How does a small helical protein grip a surface where greasy side chains sit among charges and exposed backbone? Hydrophobic groups gain from being covered, while polar groups need a new partner for the water they give up. This site on a DUF2922 domain-containing protein from Eubacterium has both kinds, spread across helix, strands and loops.

Target sequence: MPTTSKDLTITFQRADGKDHKITIPDYKEGITDAEIKAGAQSIVDQGAFEPEGFALAKVVAAVRVDTTKTDVAIEETA

Starting minibinder, 73 residues: HRLRKSVRRTAREIARLSRKLKRIFKLSKKARKKAQKQFAQETRETLAGLYSKEDAALIVDEVVEEEKRNSYQ

Computed backbone of the complex, before any changes:
Amino acid sequence: MPTTSKDLTITFQRADGKDHKITIPDYKEGITDAEIKAGAQSIVDQGAFEPEGFALAKVVAAVRVDTTKTDVAIEETA
Amino acid sequence: HRLRKSVRRTAREIARLSRKLKRIFKLSKKARKKAQKQFAQETRETLAGLYSKEDAALIVDEVVEEEKRNSYQ
Repeated sequence: MPTTSKDLTITFQRADGKDHKITIPDYKEGITDAEIKAGAQSIVDQGAFEPEGFALAKVVAAVRVDTTKTDVAIEETA
Repeated sequence: HRLRKSVRRTAREIARLSRKLKRIFKLSKKARKKAQKQFAQETRETLAGLYSKEDAALIVDEVVEEEKRNSYQ
């Protein structure tokens, strides 16, 4: 049976100008681009994340990363 | 009972990155409890925009637990 993961990678700009990425695994089913933008902005607004002591200043990019993994049957050698 | 890998992974990342949570754990016991509750509520609301409400709650509970484990240092 194939397995599927649904990750959302959001890139933020830190207060020092450097990028920081947060990966959101198992994002909610049917999420829209507008909901992604709003959720990403809420992360900035909440201010809970300060990588290396720098606040997240703005959302730069977001991408859905959907991965399907299908096992390959490996016969015993010989 | 085991937390899903995605919940635990997300919680560890949030705990590592949250200097606000680290500051909360340095407060007096009474002030910490109040601030921790507020942080958990705000974070649940933030994550509910990207996760289901149930997943957001599980993640936030684990974030607080992860920081407790780390703060014993």

All structures and outcomes here come from comparing computed models, and none is measured. Each mutant is made from the best design so far, and its edits carry forward only if it improves on that design.

## Mutant 1: G49K

Binder Gly49, in helix 3, lightly brushes target Lys28, Ile31 and Glu35. What does a long, positive side chain do here?

Prediction: Predicted affinity is about the same, so glycine stays. The lysine rests against target Gly39 but forms no salt bridge with target Glu35.

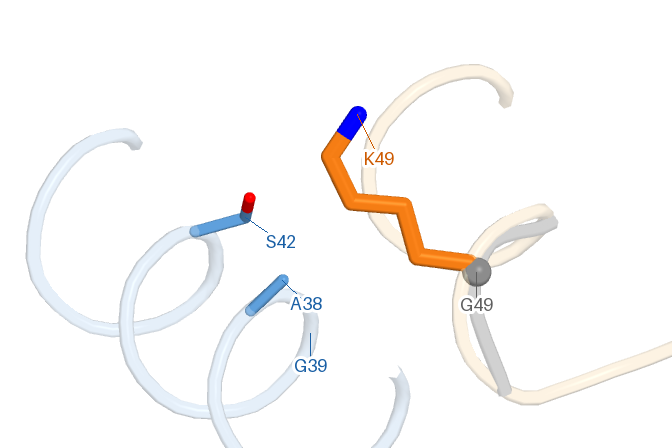
G49K near target Ala38, Gly39 and Ser42, with the old residue in gray, the new one in orange and the target in blue. Throughout, dashed lines are the polar contacts of just the one model drawn; the text counts only contacts that most of the models share.

## Mutant 2: R9L

In helix 1, binder Arg9 only grazes target Pro25. Does trading its charge for a hydrophobic leucine matter?

Prediction: The mutant is a comparable predicted binder and is set aside. Leucine makes no lasting target contact, suggesting that this position contributes little.

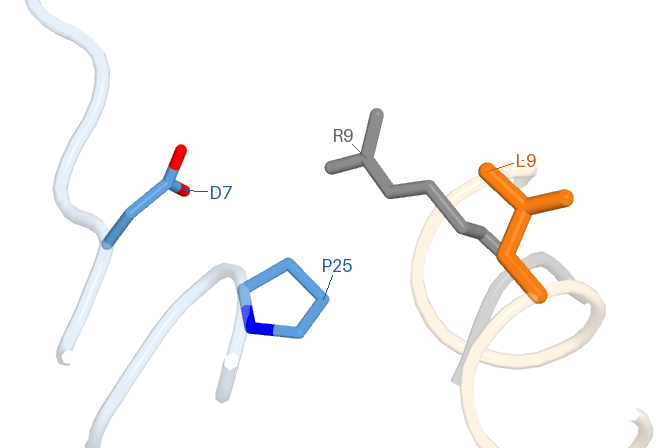
R9L with target Asp7 and Pro25.

## Mutant 3: R19K/F39R/A48R

Binder Arg19 lies against target Glu50 and Gly53, binder Phe39 covers target Ala48, and the binder's own Ala48 skims target Lys28. What if all three positions are positive?

Prediction: Predicted affinity is far lower, and the edits are dropped. The binder cannot be placed reliably. Losing the aromatic cover or putting arginine near a target lysine could hurt, but the effects are inseparable.

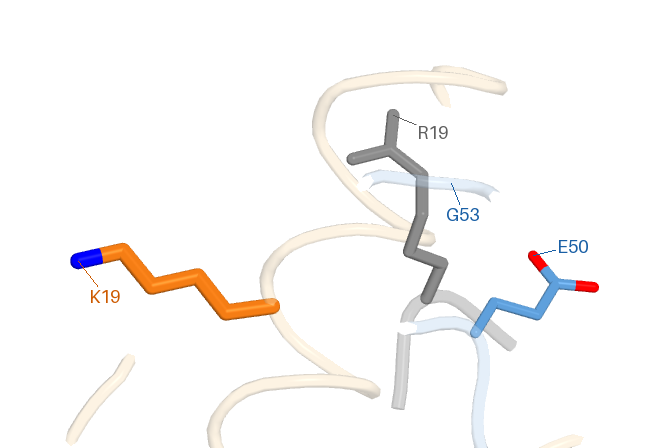
R19K laid onto the earlier design's pose, with target Glu50 and Gly53.

## Mutant 4: E13H/E42N/Y51Q

Binder Glu13 has no steady partner, and binder Glu42 just reaches target Gln46. Binder Tyr51 lies across target Ile24, Pro25 and Asp26, hydrogen bonding to the proline's backbone. How do three polar replacements fare?

Prediction: This is a poorer predicted binder, and it is not kept. Its binding arrangement is uncertain. Losing the tyrosine's contacts is a plausible cause, though two charges go with them.

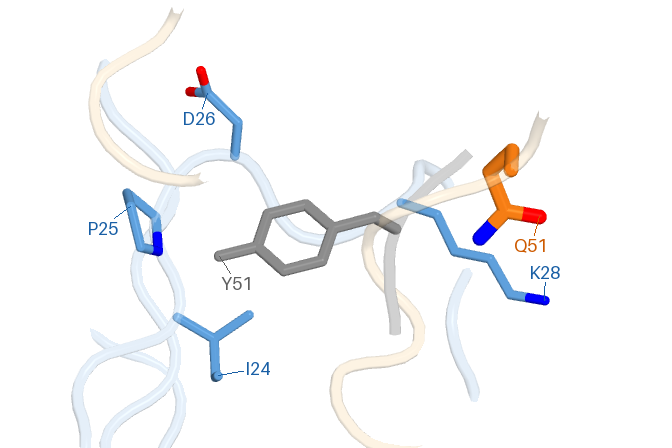
Y51Q laid onto the earlier design's pose, with target Ile24, Pro25, Asp26 and Lys28.

## Mutant 5: R9K/S18F/T46V

Binder Arg9 brushes target Pro25, binder Ser18 hydrogen bonds to the backbone of target Ala48, and binder Thr46 sits against target Ser42 and Ile43. What follows when both hydroxyls go and arginine becomes lysine?

Prediction: The mutant is expected to be a much weaker binder and is discarded. No dependable pose emerges. Phenylalanine may crowd the serine's loop, and valine keeps threonine's shape without its hydrogen bonding, so either could contribute.

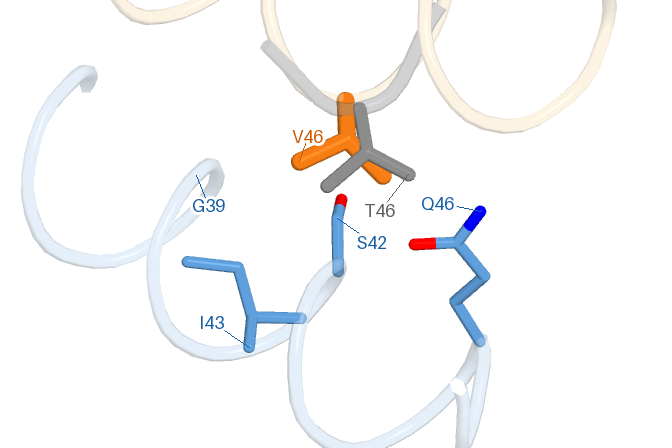
T46V with target Gly39, Ser42, Ile43 and Gln46.

## Mutant 6: T10F/R19Q/Y51I

Binder Thr10, in helix 1, grazes target Pro25. Binder Arg19 meets target Glu50 and Gly53, while binder Tyr51 covers target Ile24 through Asp26. What comes of adding one ring, removing another and neutralizing the arginine?

Prediction: Predicted affinity is far higher, and this becomes the best design so far. Binder Phe10 spreads over target Ile22, Ile24 and Pro25, binder Gln19 still meets target Glu50, and binder Ile51 makes only light contact. Binder Leu50 shifts from target Ile24 to Leu8 and Ile36, and binder Thr46 hydrogen bonds to target Ser42. Better hydrophobic burial is a likely reason, though no single edit can claim it.

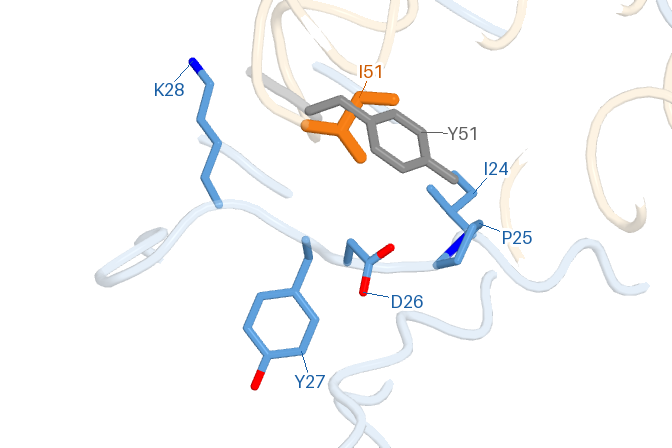
Y51I with target Ile24, Pro25, Asp26, Tyr27 and Lys28.

## Mutant 7: S6F

Binder Ser6, a turn before Phe10 in the same helix, touches target Pro25. How does a phenylalanine fare here?

Prediction: It gives a poorer predicted binder, so serine stays. The ring contacts target Pro25 and Asp26, while binder Leu50 trades target Ile36 for Ile24. Covering a carboxylate with a nonpolar ring may cost more than the added contact returns.

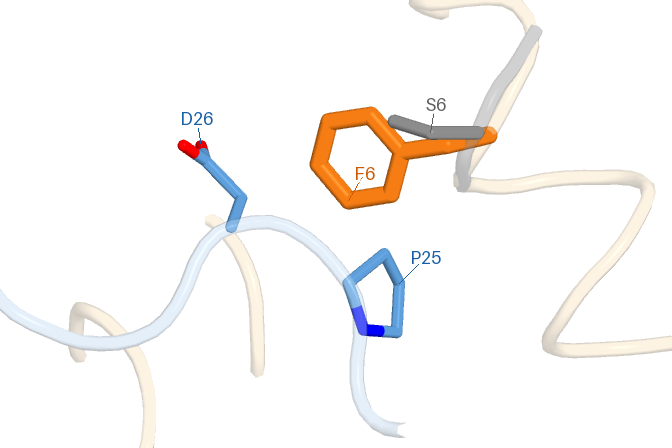
S6F with target Pro25 and Asp26.

## Mutant 8: Q19K

Binder Gln19 opens helix 2, resting on target Glu50. Does a positive charge beside that acid make a difference?

Prediction: Predicted affinity is essentially unchanged, and glutamine remains. Lysine touches target Glu50 and Gly53 without a salt bridge, which may be why its charge adds nothing.

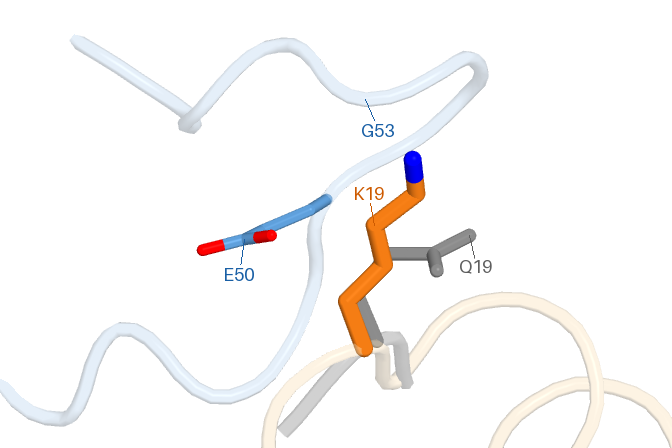
Q19K with target Glu50 and Gly53.

## Mutant 9: F10L/T46E/L50E

Binder Phe10 covers target Ile22, Ile24 and Pro25, and binder Thr46 meets target Ser42 and Ile43. Binder Leu50 nestles among target Leu8, Ile36 and Gly39. What do a smaller hydrophobe and two acids do?

Prediction: The result is a far poorer predicted binder and goes no further. Its pose is unresolved. Burying carboxylates against nonpolar groups is probably costly, and the lost ring may add to that.

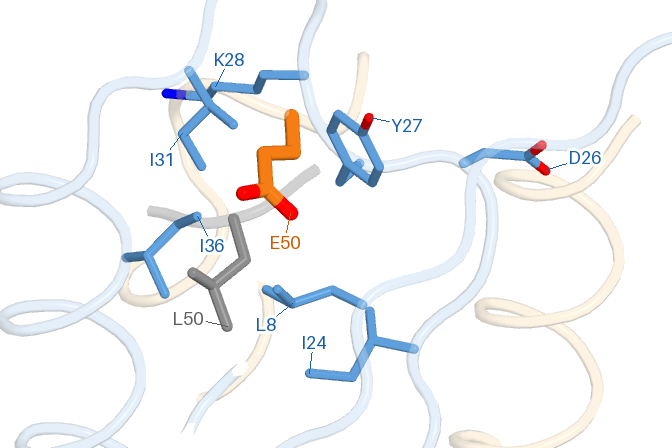
L50E laid onto the earlier design's pose, with target residues including Leu8, Ile24, Ile31 and Ile36.

## Mutant 10: S18T

Binder Ser18, between helices 1 and 2, hydrogen bonds to the backbone of target Ala48. What does an extra methyl group change?

Prediction: The mutant is expected to bind about as well, so serine stays. Threonine leans on target Phe49 in place of that bond, and several other contacts rearrange. The gains and losses seem to cancel.

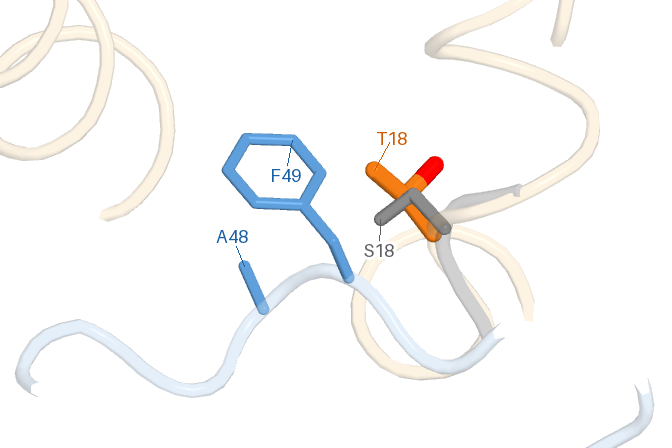
S18T with target Ala48 and Phe49.

## Mutant 11: V7Q

Binder Val7, in helix 1, has no consistent target contact. What happens with a longer, polar side chain?

Prediction: This mutant is expected to be a stronger binder, and V7Q carries forward. Glutamine hydrogen bonds to target Asp26, its amide being a natural donor for a carboxylate. That apparently outweighs the loss of binder Phe10's contact with target Ile22 and binder Thr46's bond to target Ser42.

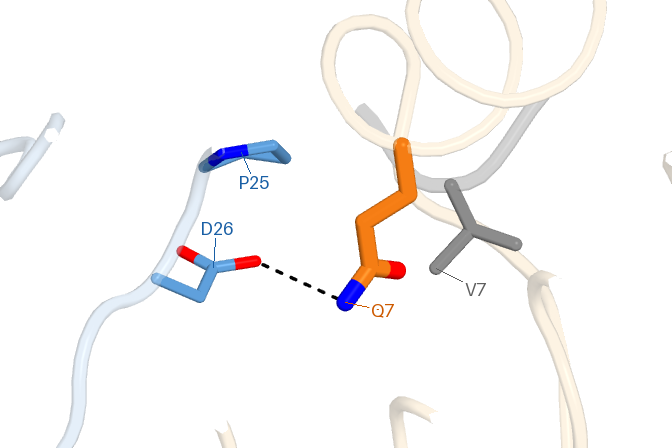
V7Q with target Pro25 and Asp26.

## Mutant 12: T43L

Binder Thr43, in helix 3, hydrogen bonds to target Gln46. How does a nonpolar leucine compare?

Prediction: Predicted affinity is higher, and T43L joins the best design so far. Leucine only skims target Gln46 and Ala48, so its own contacts do not explain the gain. The interface may settle differently: binder Phe10 leaves target Thr23 and reaches target Phe49, binder Gln19's backbone bonds to target Glu50, and binder Lys20 bonds to the backbone of target Gln46.

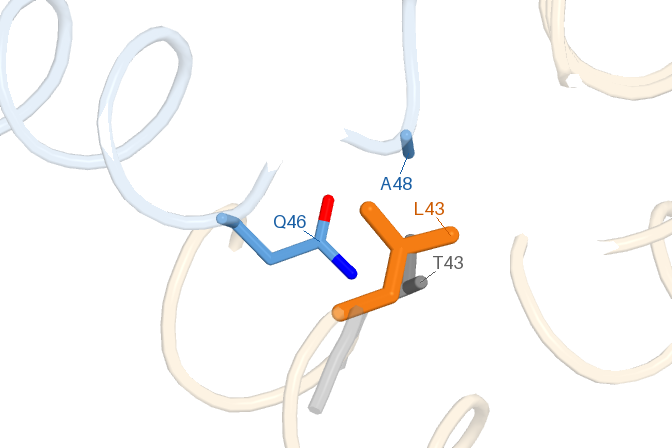
T43L with target Gln46 and Ala48.

## Mutant 13: L43V/A48V/L50P

Binder Leu43 brushes target Gln46 and Ala48. Binder Ala48 and Leu50 both bond through their backbones to target Lys28, and Leu50 also meets target Leu8, Ile36 and Gly39. How does helix 3 respond to two valines and a proline?

Prediction: Predicted affinity is much lower, and none of the edits is kept. The model finds no convincing placement. Proline lacks an amide hydrogen and may distort the helix while giving up leucine's reach, though valines also favor helices poorly.

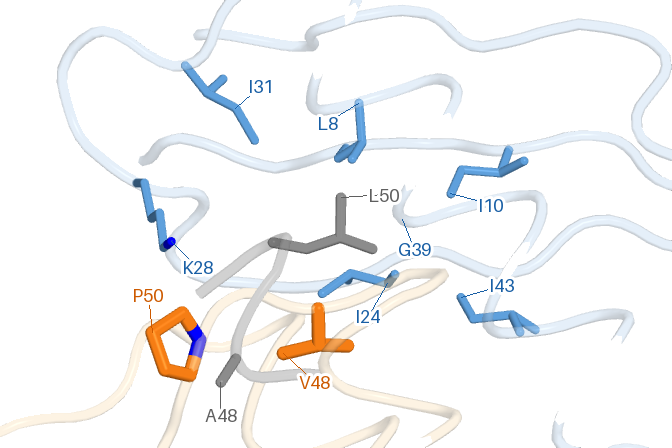
L50P/A48V laid onto the earlier design's pose, with target residues including Leu8, Ile24, Lys28 and Gly39.

## Mutant 14: K20R

In helix 2, binder Lys20 hydrogen bonds to the backbone of target Gln46, while its own backbone bonds to target Glu50. Does the form of the positive group matter?

Prediction: The mutant is a similar predicted binder, and lysine stays. Arginine keeps only the bond to target Glu50, and binder Arg23 loses its salt bridge to that acid. The lost contacts may be worth little in competition with water.

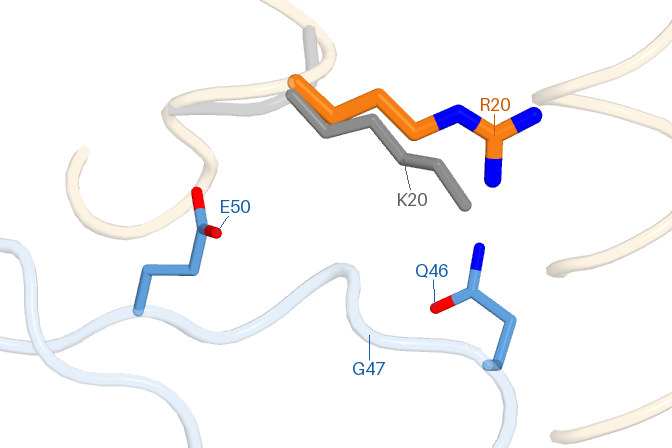
K20R with target Gln46, Gly47 and Glu50.

## Mutant 15: T46R/L50Y/I51A

Binder Thr46 fits against target Ser42, Ile43 and Gln46, again bonding to the serine. Binder Leu50 contacts target Leu8, Ile36 and Gly39, and binder Ile51 grazes target Ile24 through Lys28. What if the first two grow and the third shrinks?

Prediction: The mutant is expected to be a far weaker binder and is dropped. With no trustworthy pose, crowding by arginine and tyrosine is only a reasonable guess.

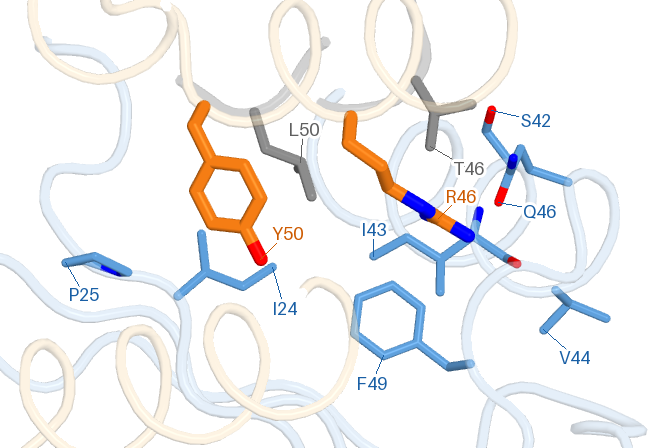
L50Y/T46R laid onto the earlier design's pose, with target residues including Ile24, Ser42, Ile43 and Phe49.

## Mutant 16: H1V/T46A/I51F

Binder His1 has no regular target partner, binder Thr46 meets target Ser42, Ile43 and Gln46, and binder Ile51 lightly touches target Ile24 through Lys28. What do three nonpolar replacements bring?

Prediction: This is a much poorer predicted binder, so it is left behind. Binder Val1 stays unengaged, and binder Ala46 loses both target Ile43 and the bond to target Ser42. Binder Phe51 presses on target Ile24, Pro25 and Asp26, while binder Gln7 loses its bond to that aspartate and binder Phe10 leaves target Phe49. Either the missing threonine or the added ring could unsettle the fit.

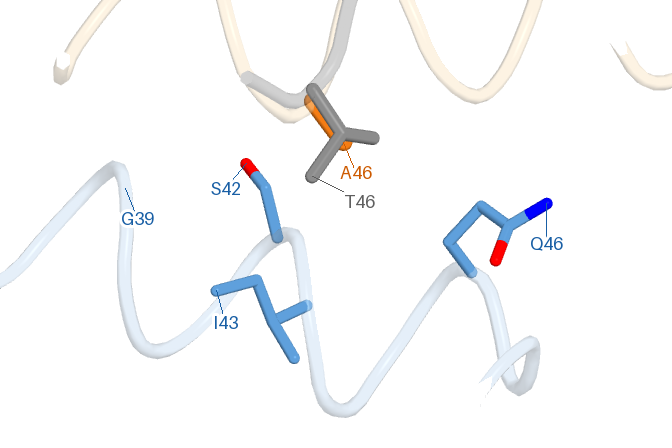
T46A with target Gly39, Ser42, Ile43 and Gln46.

## Mutant 17: E42Y

Binder Glu42, in helix 3, makes glancing contact with target Gln46. What does an aromatic side chain do there?

Prediction: Predicted affinity is lower, and glutamate stays. Tyrosine lies against target Gln46, but binder Phe10 loses target Phe49, and binder Gln19 and Lys20 lose their backbone bonds to target Glu50. The ring may nudge the binder away from that loop.

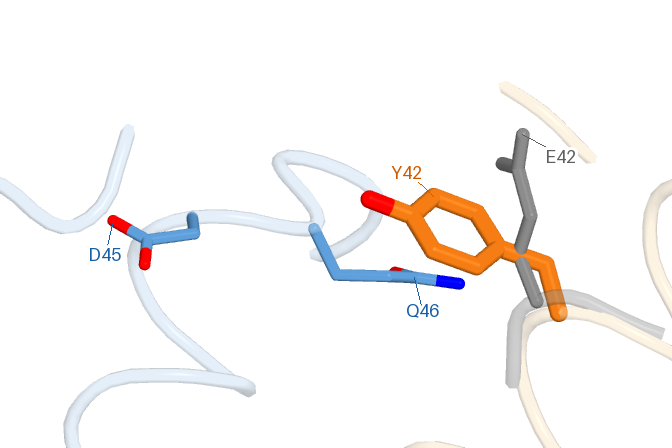
E42Y with target Asp45 and Gln46.

## Mutant 18: Q7L/R23T/L50A

Binder Gln7 bonds to target Asp26, binder Arg23 forms a salt bridge with target Glu50, and binder Leu50 sits among target Leu8, Ile36 and Gly39. What follows from exchanging both polar side chains and shortening the leucine?

Prediction: The mutant is expected to be a much weaker binder and is not retained. Its placement is unclear. The new side chains presumably give up a hydrogen bond, a charge pair and hydrophobic burial, in unknown shares.

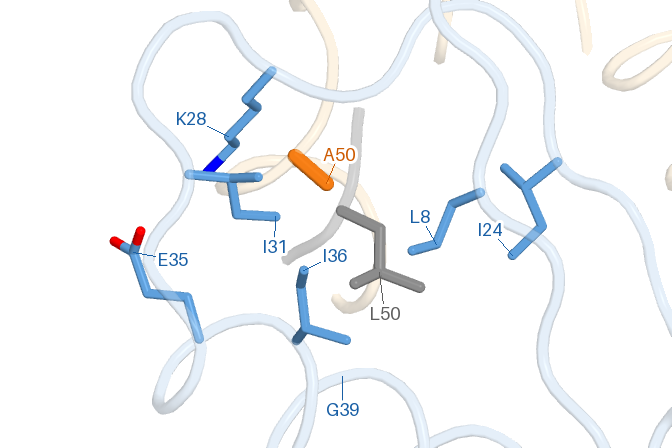
L50A laid onto the earlier design's pose, with target residues including Leu8, Ile24, Ile36 and Gly39.

## What this target wants

The overall best design is mutant 12, carrying V7Q/T10F/R19Q/T43L/Y51I. It is a far better predicted binder than the start, with a confidently modelled interface.

Final sequence: HRLRKSQRRFAREIARLSQKLKRIFKLSKKARKKAQKQFAQELRETLAGLISKEDAALIVDEVVEEEKRNSYQ

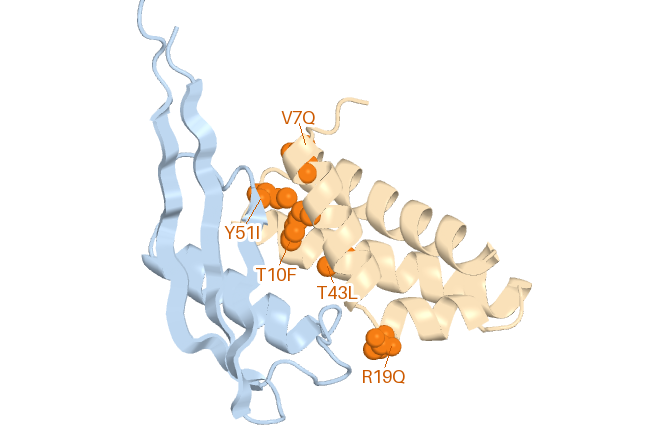
The whole final complex, with the target in pale blue, the binder in pale orange and the side chains that differ from the start as orange spheres.

The predictions favor well-fitted hydrophobic cover. Binder Phe10 lies over target Ile24, Pro25 and Phe49, binder Ile14 and Leu17 join it on Phe49, and binder Phe39 covers target Ala48. Binder position 50 appears to suit leucine against target Leu8 and Ile36, and position 46 a compact threonine that bonds to target Ser42. These preferences rest on contacts and combined edits.

Around that core, the predictions favor polar partners: binder Arg4 and Gln7 for target Asp26, and backbone hydrogen bonds to target Lys28 and Glu50. Single edits support glutamine at binder position 7 and leucine at 43, the latter probably acting indirectly. Binder positions 9, 18, 19, 20 and 49 tolerate the single edits tried.

The things to avoid on the binder are aromatic rings at positions 6 and 42, which add contact yet lower predicted affinity, and replacements for Thr46 or Leu50. Every mutant that alters either, always alongside other edits, is a far poorer predicted binder.